# A minibinder for a Chloracidobacterium Roadblock/LAMTOR2 protein

The target was a Roadblock/LAMTOR2 domain-containing protein from Chloracidobacterium. Its site comprised a helix running through His52 to Thr66, the following loop, a strand from Glu73 to Met77, and Arg108 and Arg112 on another helix.

Target sequence: MTFLELLEGILARVEGSVGIAIMGLDGLAIEQAQVPSKMELGERVALIATSHATLLRNTMRMSSDTGVGALSELTLMSDEFLLVVRLIGREYFIILALSPGGNLGRARFELRKAHLLLEREFV

Starting binder, 65 residues: MEELIKEYVKKMKKFLKLLSEEYDSDVYLKSEDGDLYAVVPKPNEILEFHLPTDFDPDEIVEEVN

In silico complex, binder last:
């Protein structure tokens, strides 16, 4: 299964999906896919995606240092979109953007599953 | 055993204090669908960080909030 096949499958299974990517913290995408009718929203979300992945990594360090657990997932909720960010290894993340009213629970499930599949690919 | 939960609650309160200072926000915990989240309310968005835990999320929320 290619990265693209994985990402396109997630888009198809999660209601309200706009776009999805696997990227490094430098903002360069390893792979991406989007719903064609939602391109404008996807572009707006991509502008903030890397900064929110950085917030997640910094917060993960804080949670680890205090001993509450190793968190790797951030959800952002606004009136224009939902964003789920999941850190993979140290330097990569997977991002799924949804329209308002999208199925956030399914999105979280799909990204947690994708994380397990991708964990062996990134260190 | 309640001693393990009490220690985790102390660590959680420290974490939430640091998080509140980092984001300049009144951070709180939420349990949803069997998962524990730290919630960061901001003027135009809400951030939720998933906190994996072996403890009952509802009990942690009750003890911390």
């Amino acid at each position: 299964m290619t990265f693209l096949e994985l990402l396109e499958g997630i888009l198809a299974r999660v209601e309200g999906s706009v776009g999805i990517a696997i990227m490094g913290l430098d903002g360069l995408a390893i792979e991406q896919a989007q719903v064609p009718s939602k391109m404008e929203l996807g572009e707006r979300v991509a502008l903030i995606a890397t900064s929110h992945a950085t917030l997640l990594r910094n917060t993960m360090r804080m949670s680890s240092d205090t001993g509450v657990g190793a968190l790797s997932e951030l959800t952002l909720m606004s009136d224009e979109f939902l964003l789920v960010v999941r850190l993979i290894g140290r330097e990569y993340f997977i991002i799924l953007a949804l329209s308002p009213g999208g199925n956030l629970g399914r999105a979280r499930f799909e990204l947690r599953k994708a994380h397990l599949l991708l964990e062996r690919e990134f260190v | 055993m309640e001693e393990l939960i009490k220690e985790y609650v102390k660590k959680m309160k420290k974490f939430l204090k640091l998080l509140s200072e980092e984001y300049d926000s009144d951070v709180y915990l939420k349990s949803e669908d069997g998962d524990l989240y730290a919630v960061v309310p901001k003027p135009n968005e809400i951030l939720e960080f998933h906190l994996p835990t072996d403890f009952d999320p509802d009990e942690i929320v009750e003890e911390v909030n």

In the starting model, the binder's helix 1 lay against the target's helix and loop. Its strand 3 paired with the target's strand through backbone hydrogen bonds, and its strand 2 faced the arginines. Every structure and outcome here was computed, with binding judged from predicted interfaces and never measured. Each mutant was made from the running best, initially the starting binder, and compared with it.

## Helix 1 and the ends of strand 3

The first mutant changed Glu22 to Tyr in the binder's helix 1, where the glutamate rested against the target's Met62. The predicted effect was neutral, and the change was not kept. The tyrosine retained Met62, reached the target's Leu55 and hydrogen-bonded to its Asn58, but these additions did not translate into a gain.

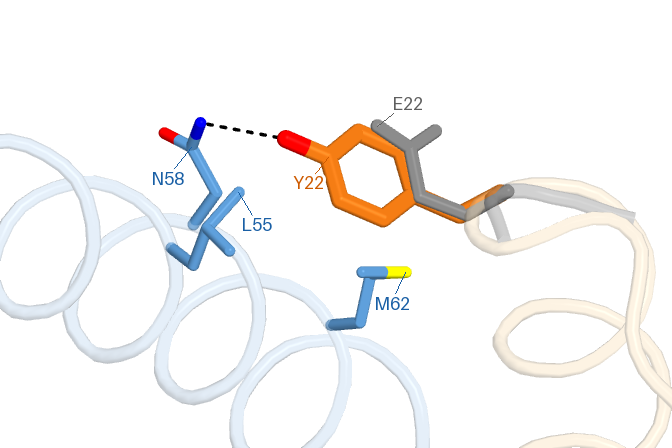
Glu22 to Tyr, with the old side chain in gray, the new one in orange and the target's Leu55, Asn58 and Met62 in blue. In every panel, a dashed line is a polar contact in that particular model; the description keeps to bonds found in a majority of the models.

In the loop after strand 3, the binder's Leu51, which touched the target's Leu71, was changed to Ile. This mutant ranked level with the running best and was set aside. Isoleucine met the target's Val68 as well as Leu71, and the two isomers apparently covered this hydrophobic patch about equally well.

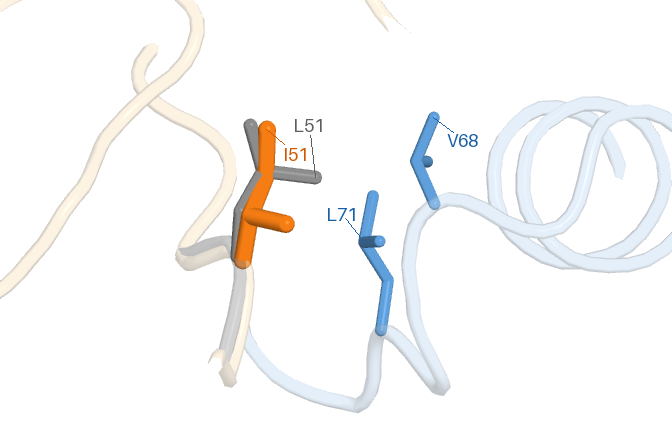
Leu51 to Ile, beside the target's Val68 and Leu71.

The next mutant combined Phe15 to Tyr in helix 1 with Glu45 to Met in strand 3. The phenylalanine had nestled among the target's Thr59, Met62, Ser63, Thr66 and Val68, while the glutamate lay against its Leu76. The pair was computed to be unfavorable. Tyr15 lost Thr59, Met45 added the target's Ser78, and the binder's Lys14 and Phe49 lost touch with Thr66 and Leu56, respectively. A hydroxyl may have been hard to accommodate at position 15, though this mutant could not separate the two changes.

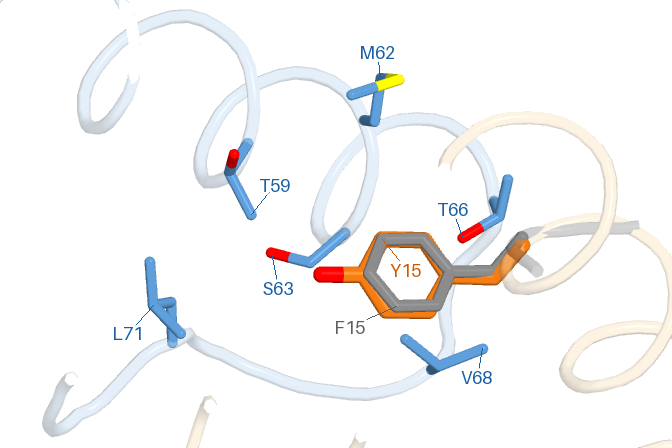
Phe15 to Tyr, among the target's Thr59, Met62, Ser63, Thr66 and Val68.

The binder's Glu22, next to the target's Met62, was then changed to Met. By the model, binding was about as likely as before, so glutamate stayed. Methionine made the same contact, suggesting that the charge here mattered little.

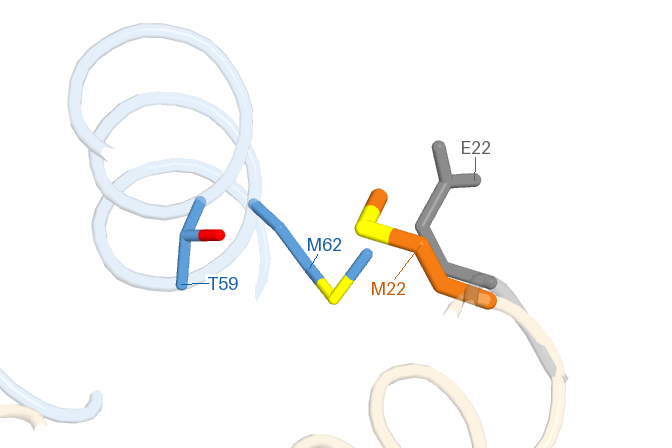
Glu22 to Met, near the target's Thr59 and Met62.

## Along strand 3

The binder's Phe49, which reached from strand 3 to the target's Leu56, Thr59, Leu71 and Leu74, was changed to Glu. The mutant ranked far lower, and the model could no longer place the binder reliably. The ring had occupied a largely hydrophobic space between the target's helix and strand. A carboxylate there would probably fill less of it and shed its water without finding a countercharge.

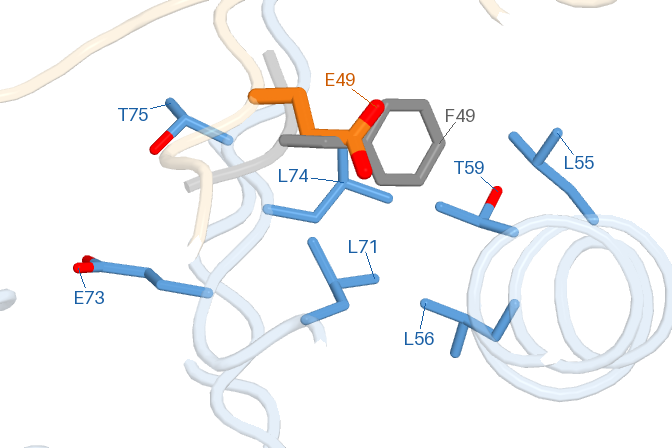
Phe49 to Glu, with the target's Leu56, Thr59, Leu71 and Leu74 around it.

Next door, Glu48 was changed to Asp. The binder's glutamate had paired its backbone with the target's Thr75, touched Met77 and formed a salt bridge with Arg108. The ranking hardly moved, and the running best stood. Aspartate preserved all these interactions, so the shorter acid seemed an adequate substitute.

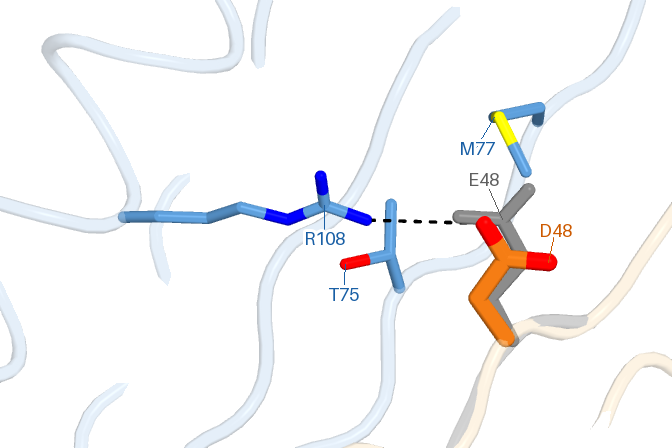
Glu48 to Asp, facing the target's Thr75, Met77 and Arg108.

Glu45 to Met was then tested alone, at the binder position adjoining the target's Leu76. It was computed to be neutral and was not retained. The methionine only grazed the target's His52, Leu76, Met77 and Ser78. That made Tyr15 the likelier cause of the earlier double mutant's decline.

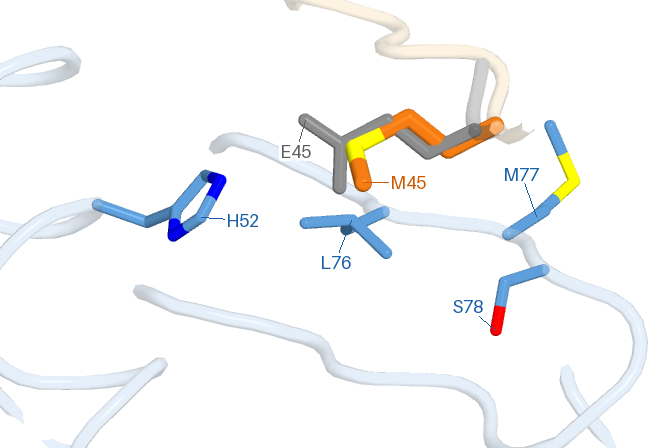
Glu45 to Met, near the target's His52, Leu76, Met77 and Ser78.

Another mutant paired Met12 to Glu in helix 1 with Leu47 to Thr in strand 3. The methionine had touched the target's Val68, and the leucine its Leu74 and Leu76. The predicted effect was strongly negative, and no trustworthy binding arrangement emerged. Both changes put polar groups against hydrophobic surfaces, so either or both could have been responsible.

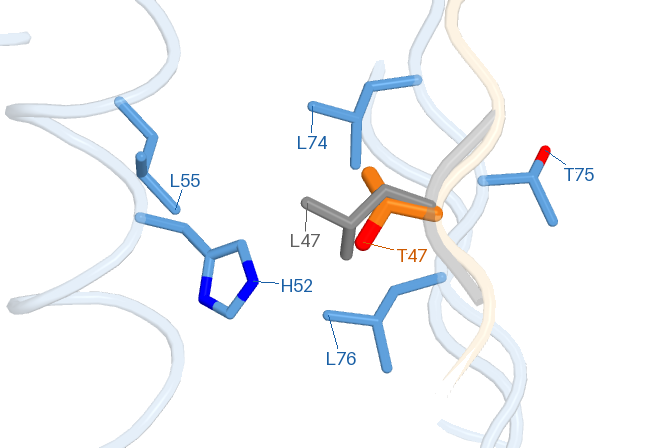
Leu47 to Thr, with the target's His52, Leu55, Leu74 and Leu76.

## The face of helix 1

The binder's Lys14, which leaned on the target's Thr66, was changed to Arg. This left the mutant no more or less likely to bind, by the model, and lysine remained. Arginine only brushed Thr66, as might be expected of a peripheral position where one long, basic side chain can replace another.

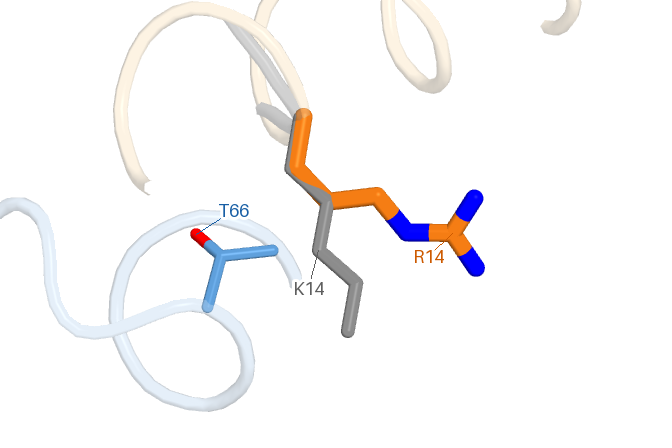
Lys14 to Arg, beside the target's Thr66.

Glu22 to Tyr came next in combination with Leu51 to Val. The old residues had contacted the target's Met62 and Leu71, respectively. This mutant ranked higher and became the running best, carrying both changes forward. Tyr22 hydrogen-bonded to the target's Asn58 while keeping Met62, and Val51 still touched Leu71. Tyrosine alone had been neutral and valine was never tested alone, so the gain could be assigned only to the pair. The contacts did not fully explain it.

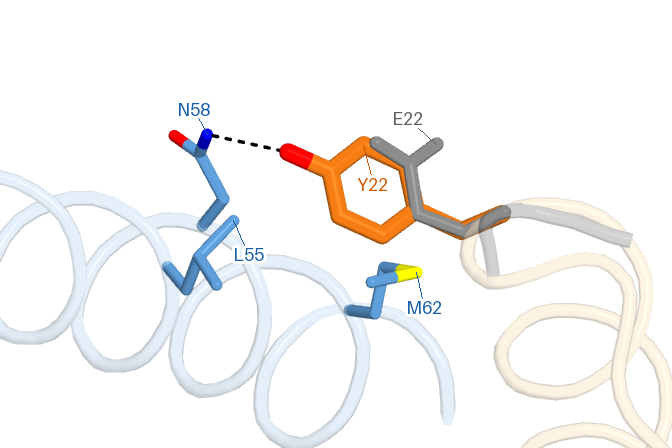
Glu22 to Tyr, alongside the target's Leu55, Asn58 and Met62.

Two changes were then made together in helix 1, Met12 to Arg and Tyr23 to His. Met12 had lain against the target's Val68, while Tyr23 touched its Leu55 and hydrogen-bonded to its Thr59. By the model, this mutant was much less likely to bind. Arg12 still reached Val68 and His23 still reached Leu55, but the bond to Thr59 disappeared, as did one from the binder's Tyr8 to the Val68 backbone. Other contacts around the target's loop rearranged. Histidine was perhaps too short, or arginine too polar for its surroundings, and their shares could not be separated.

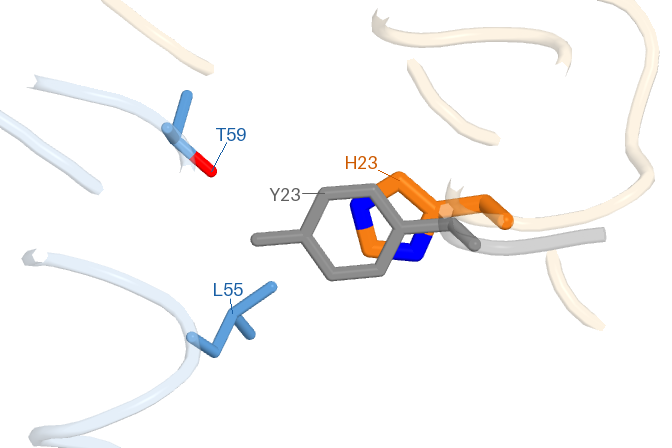
Tyr23 to His, opposite the target's Leu55 and Thr59.

Phe15 to Tyr was next combined with His50 to Leu in strand 3. Phe15 had sat in the target's pocket between Thr59 and Val68, and His50 had met the target's Glu73 through both a backbone hydrogen bond and close contact. The predicted effect was negative. Tyr15 again lost Thr59, whereas Leu50 kept the interactions with Glu73. The binder's Lys11 and Val51 also parted from the target's Gly67 and Leu71, respectively. The pattern at position 15 was familiar, but either change might have contributed.

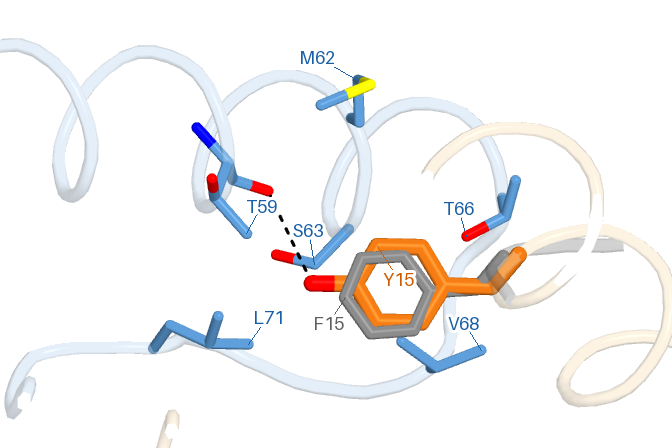
Phe15 to Tyr, with the target's Thr59, Met62, Ser63, Thr66, Val68 and Leu71.

## Around the target's arginines

On strand 2, the binder's Tyr37, which lay against the target's Arg108 and hydrogen-bonded to its Arg112, was changed to Gln. The mutant ranked alongside the running best without replacing it. Glutamine made no lasting contact with the target. Salt bridges from the binder's Asp35 to Arg112 and Glu48 to Arg108 vanished, while its Asp33 formed one with Arg108. These flexible arginines seemed able to trade partners at little cost.

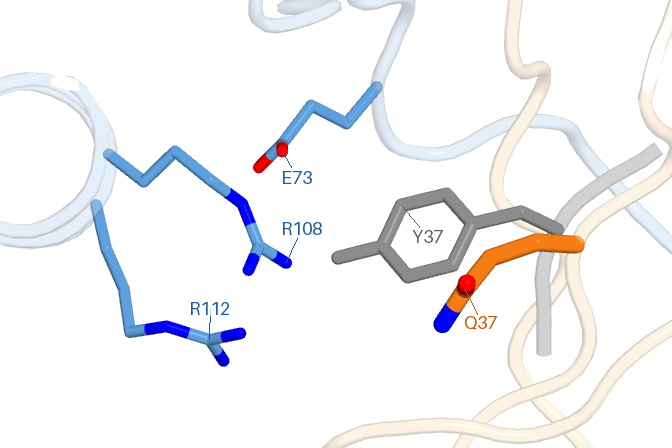
Tyr37 to Gln, near the target's Glu73, Arg108 and Arg112.

The binder's Glu48, with its backbone bond to the target's Thr75, contact with Met77 and salt bridge to Arg108, was now changed to Leu. The change was computed to be favorable and was carried into a new running best. Leucine gave up the salt bridge but kept the backbone bond and lay against both Thr75 and Met77. Elsewhere, the binder's Tyr37 gained a hydrogen bond to Arg108, and its Glu45 gained one to the target's His52. Nonpolar cover over the paired strands was probably worth more than the salt bridge that either acid had offered.

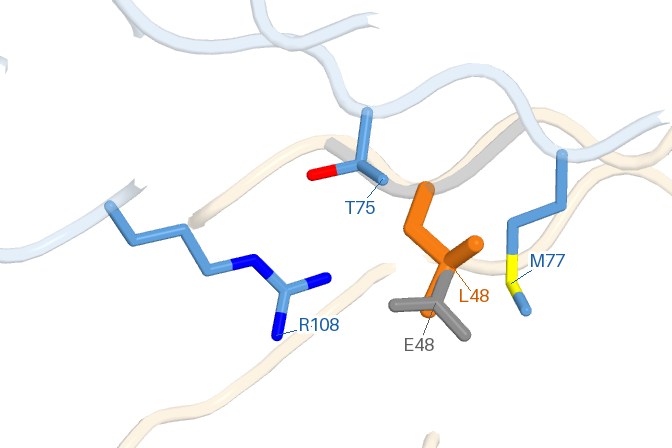
Glu48 to Leu, across from the target's Thr75, Met77 and Arg108.

His50 to Leu was then made alone, at the binder position paired with the target's Glu73. This mutant ranked lower. The backbone bond and contact with Glu73 survived, although a salt bridge between the binder's Glu32 and the target's Arg108 was lost. The contacts offered little explanation, but a polar imidazole may suit the neighboring acid better than leucine does. It also meant that Leu50 could have contributed to the earlier decline with Tyr15.

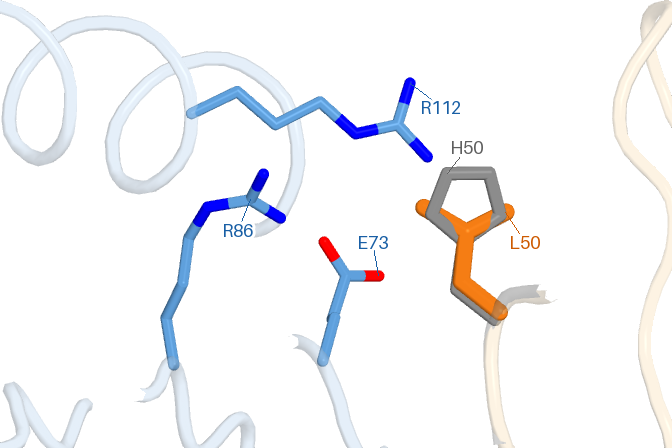
His50 to Leu, with the target's Glu73, Arg86 and Arg112.

## Strand 3 and the middle of helix 1

The binder's Glu45, now hydrogen-bonded to the target's His52 as well as touching its Leu76, was changed to Ile. The computed effect was highly unfavorable. Isoleucine contacted the target's Leu74 and Leu76, the His52 bond was gone, and the binder shifted on the target. Its Phe15 and Leu19 both lost Thr59, while its Asn44 formed a new backbone bond with Met77. Because methionine had been tolerated in the starting binder, lost charge alone seemed an incomplete explanation. Isoleucine's branching close to the backbone may have altered how the strand settled.

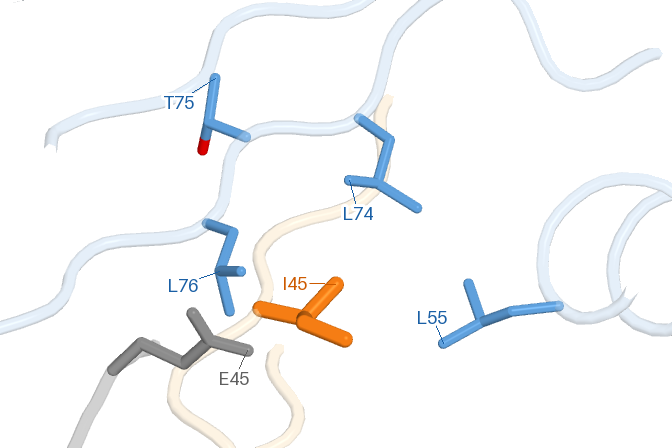
Glu45 to Ile, with the old binder laid onto the new pose beside the target's Leu55, Leu74, Thr75 and Leu76.

Further along strand 3, the binder's Leu47, which spanned the target's Leu74 and Leu76, was changed to Ile. The model made this mutant less likely to bind. Isoleucine reached only Leu74, and the binder's Glu45 and Glu32 lost their links to His52 and Arg108, respectively. With hydrophobicity essentially unchanged, shape was the probable cause. The threonine tried earlier in a double mutant also branches next to the backbone.

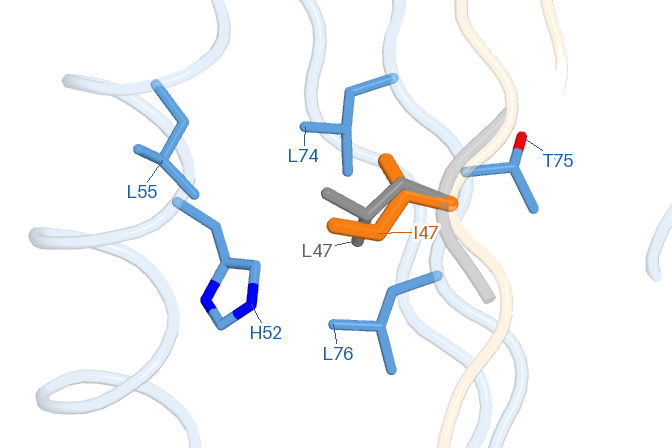
Leu47 to Ile, near the target's His52, Leu55, Leu74 and Leu76.

Phe15 to Tyr was also combined with Leu48 to Glu. The phenylalanine had contacted the target's Thr59, Met62, Ser63, Thr66 and Val68, and the leucine its Thr75 and Met77. This mutant fell far below the running best in the ranking. Tyr15 once more lost Thr59. Glu48 recovered its salt bridge with Arg108 and kept its backbone bond but stopped covering Thr75, while the binder's Glu32 and Tyr37 lost their bonds to Arg108. Undoing the favorable leucine presumably accounted for part of the drop, and the tyrosine may have added to it.

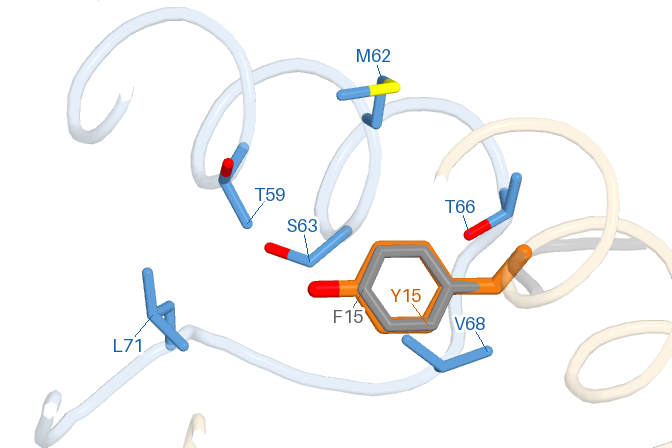
Phe15 to Tyr, set against the target's Thr59, Met62, Ser63, Thr66 and Val68.

## The interface as a whole

The best design overall carried Glu22 to Tyr, Glu48 to Leu and Leu51 to Val. It ranked higher than the starting binder, and its interface was predicted with confidence.

Final binder: MEELIKEYVKKMKKFLKLLSEYYDSDVYLKSEDGDLYAVVPKPNEILLFHVPTDFDPDEIVEEVN

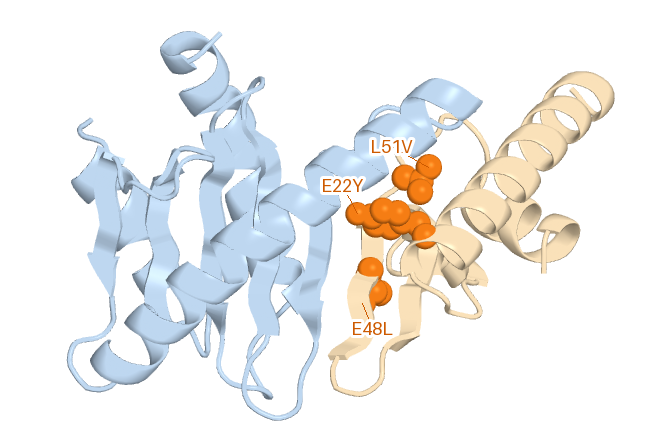
The final complex, with the target pale blue, the binder pale orange and the side chains that differ from the start as orange spheres.

The predictions favored a binder strand whose backbone paired with the target's Glu73, Thr75 and Met77. On that strand they favored Phe49 in the hydrophobic space by the target's Leu56, Leu71 and Leu74, Leu47 across Leu74 and Leu76, and leucine over an acid at position 48. Polar side chains suited the ends, with the binder's Glu45 near the target's His52 and His50 beside Glu73.

On helix 1, the predictions favored keeping Phe15 in its pocket, Met12 against the target's Val68 and Tyr23 bonded to Thr59, although these were changed only in double mutants. The binder's Tyr22 and Val51 were favored as a pair, while positions 14 and 37 tolerated the substitutions tried. The things to avoid, by the model, were a charge at position 49, isoleucine at 45 or 47, leucine at 50 and probably polar additions at 12 or 15. Overall, well-fitted hydrophobic side chains appeared to matter more than any single salt bridge to the target's arginines.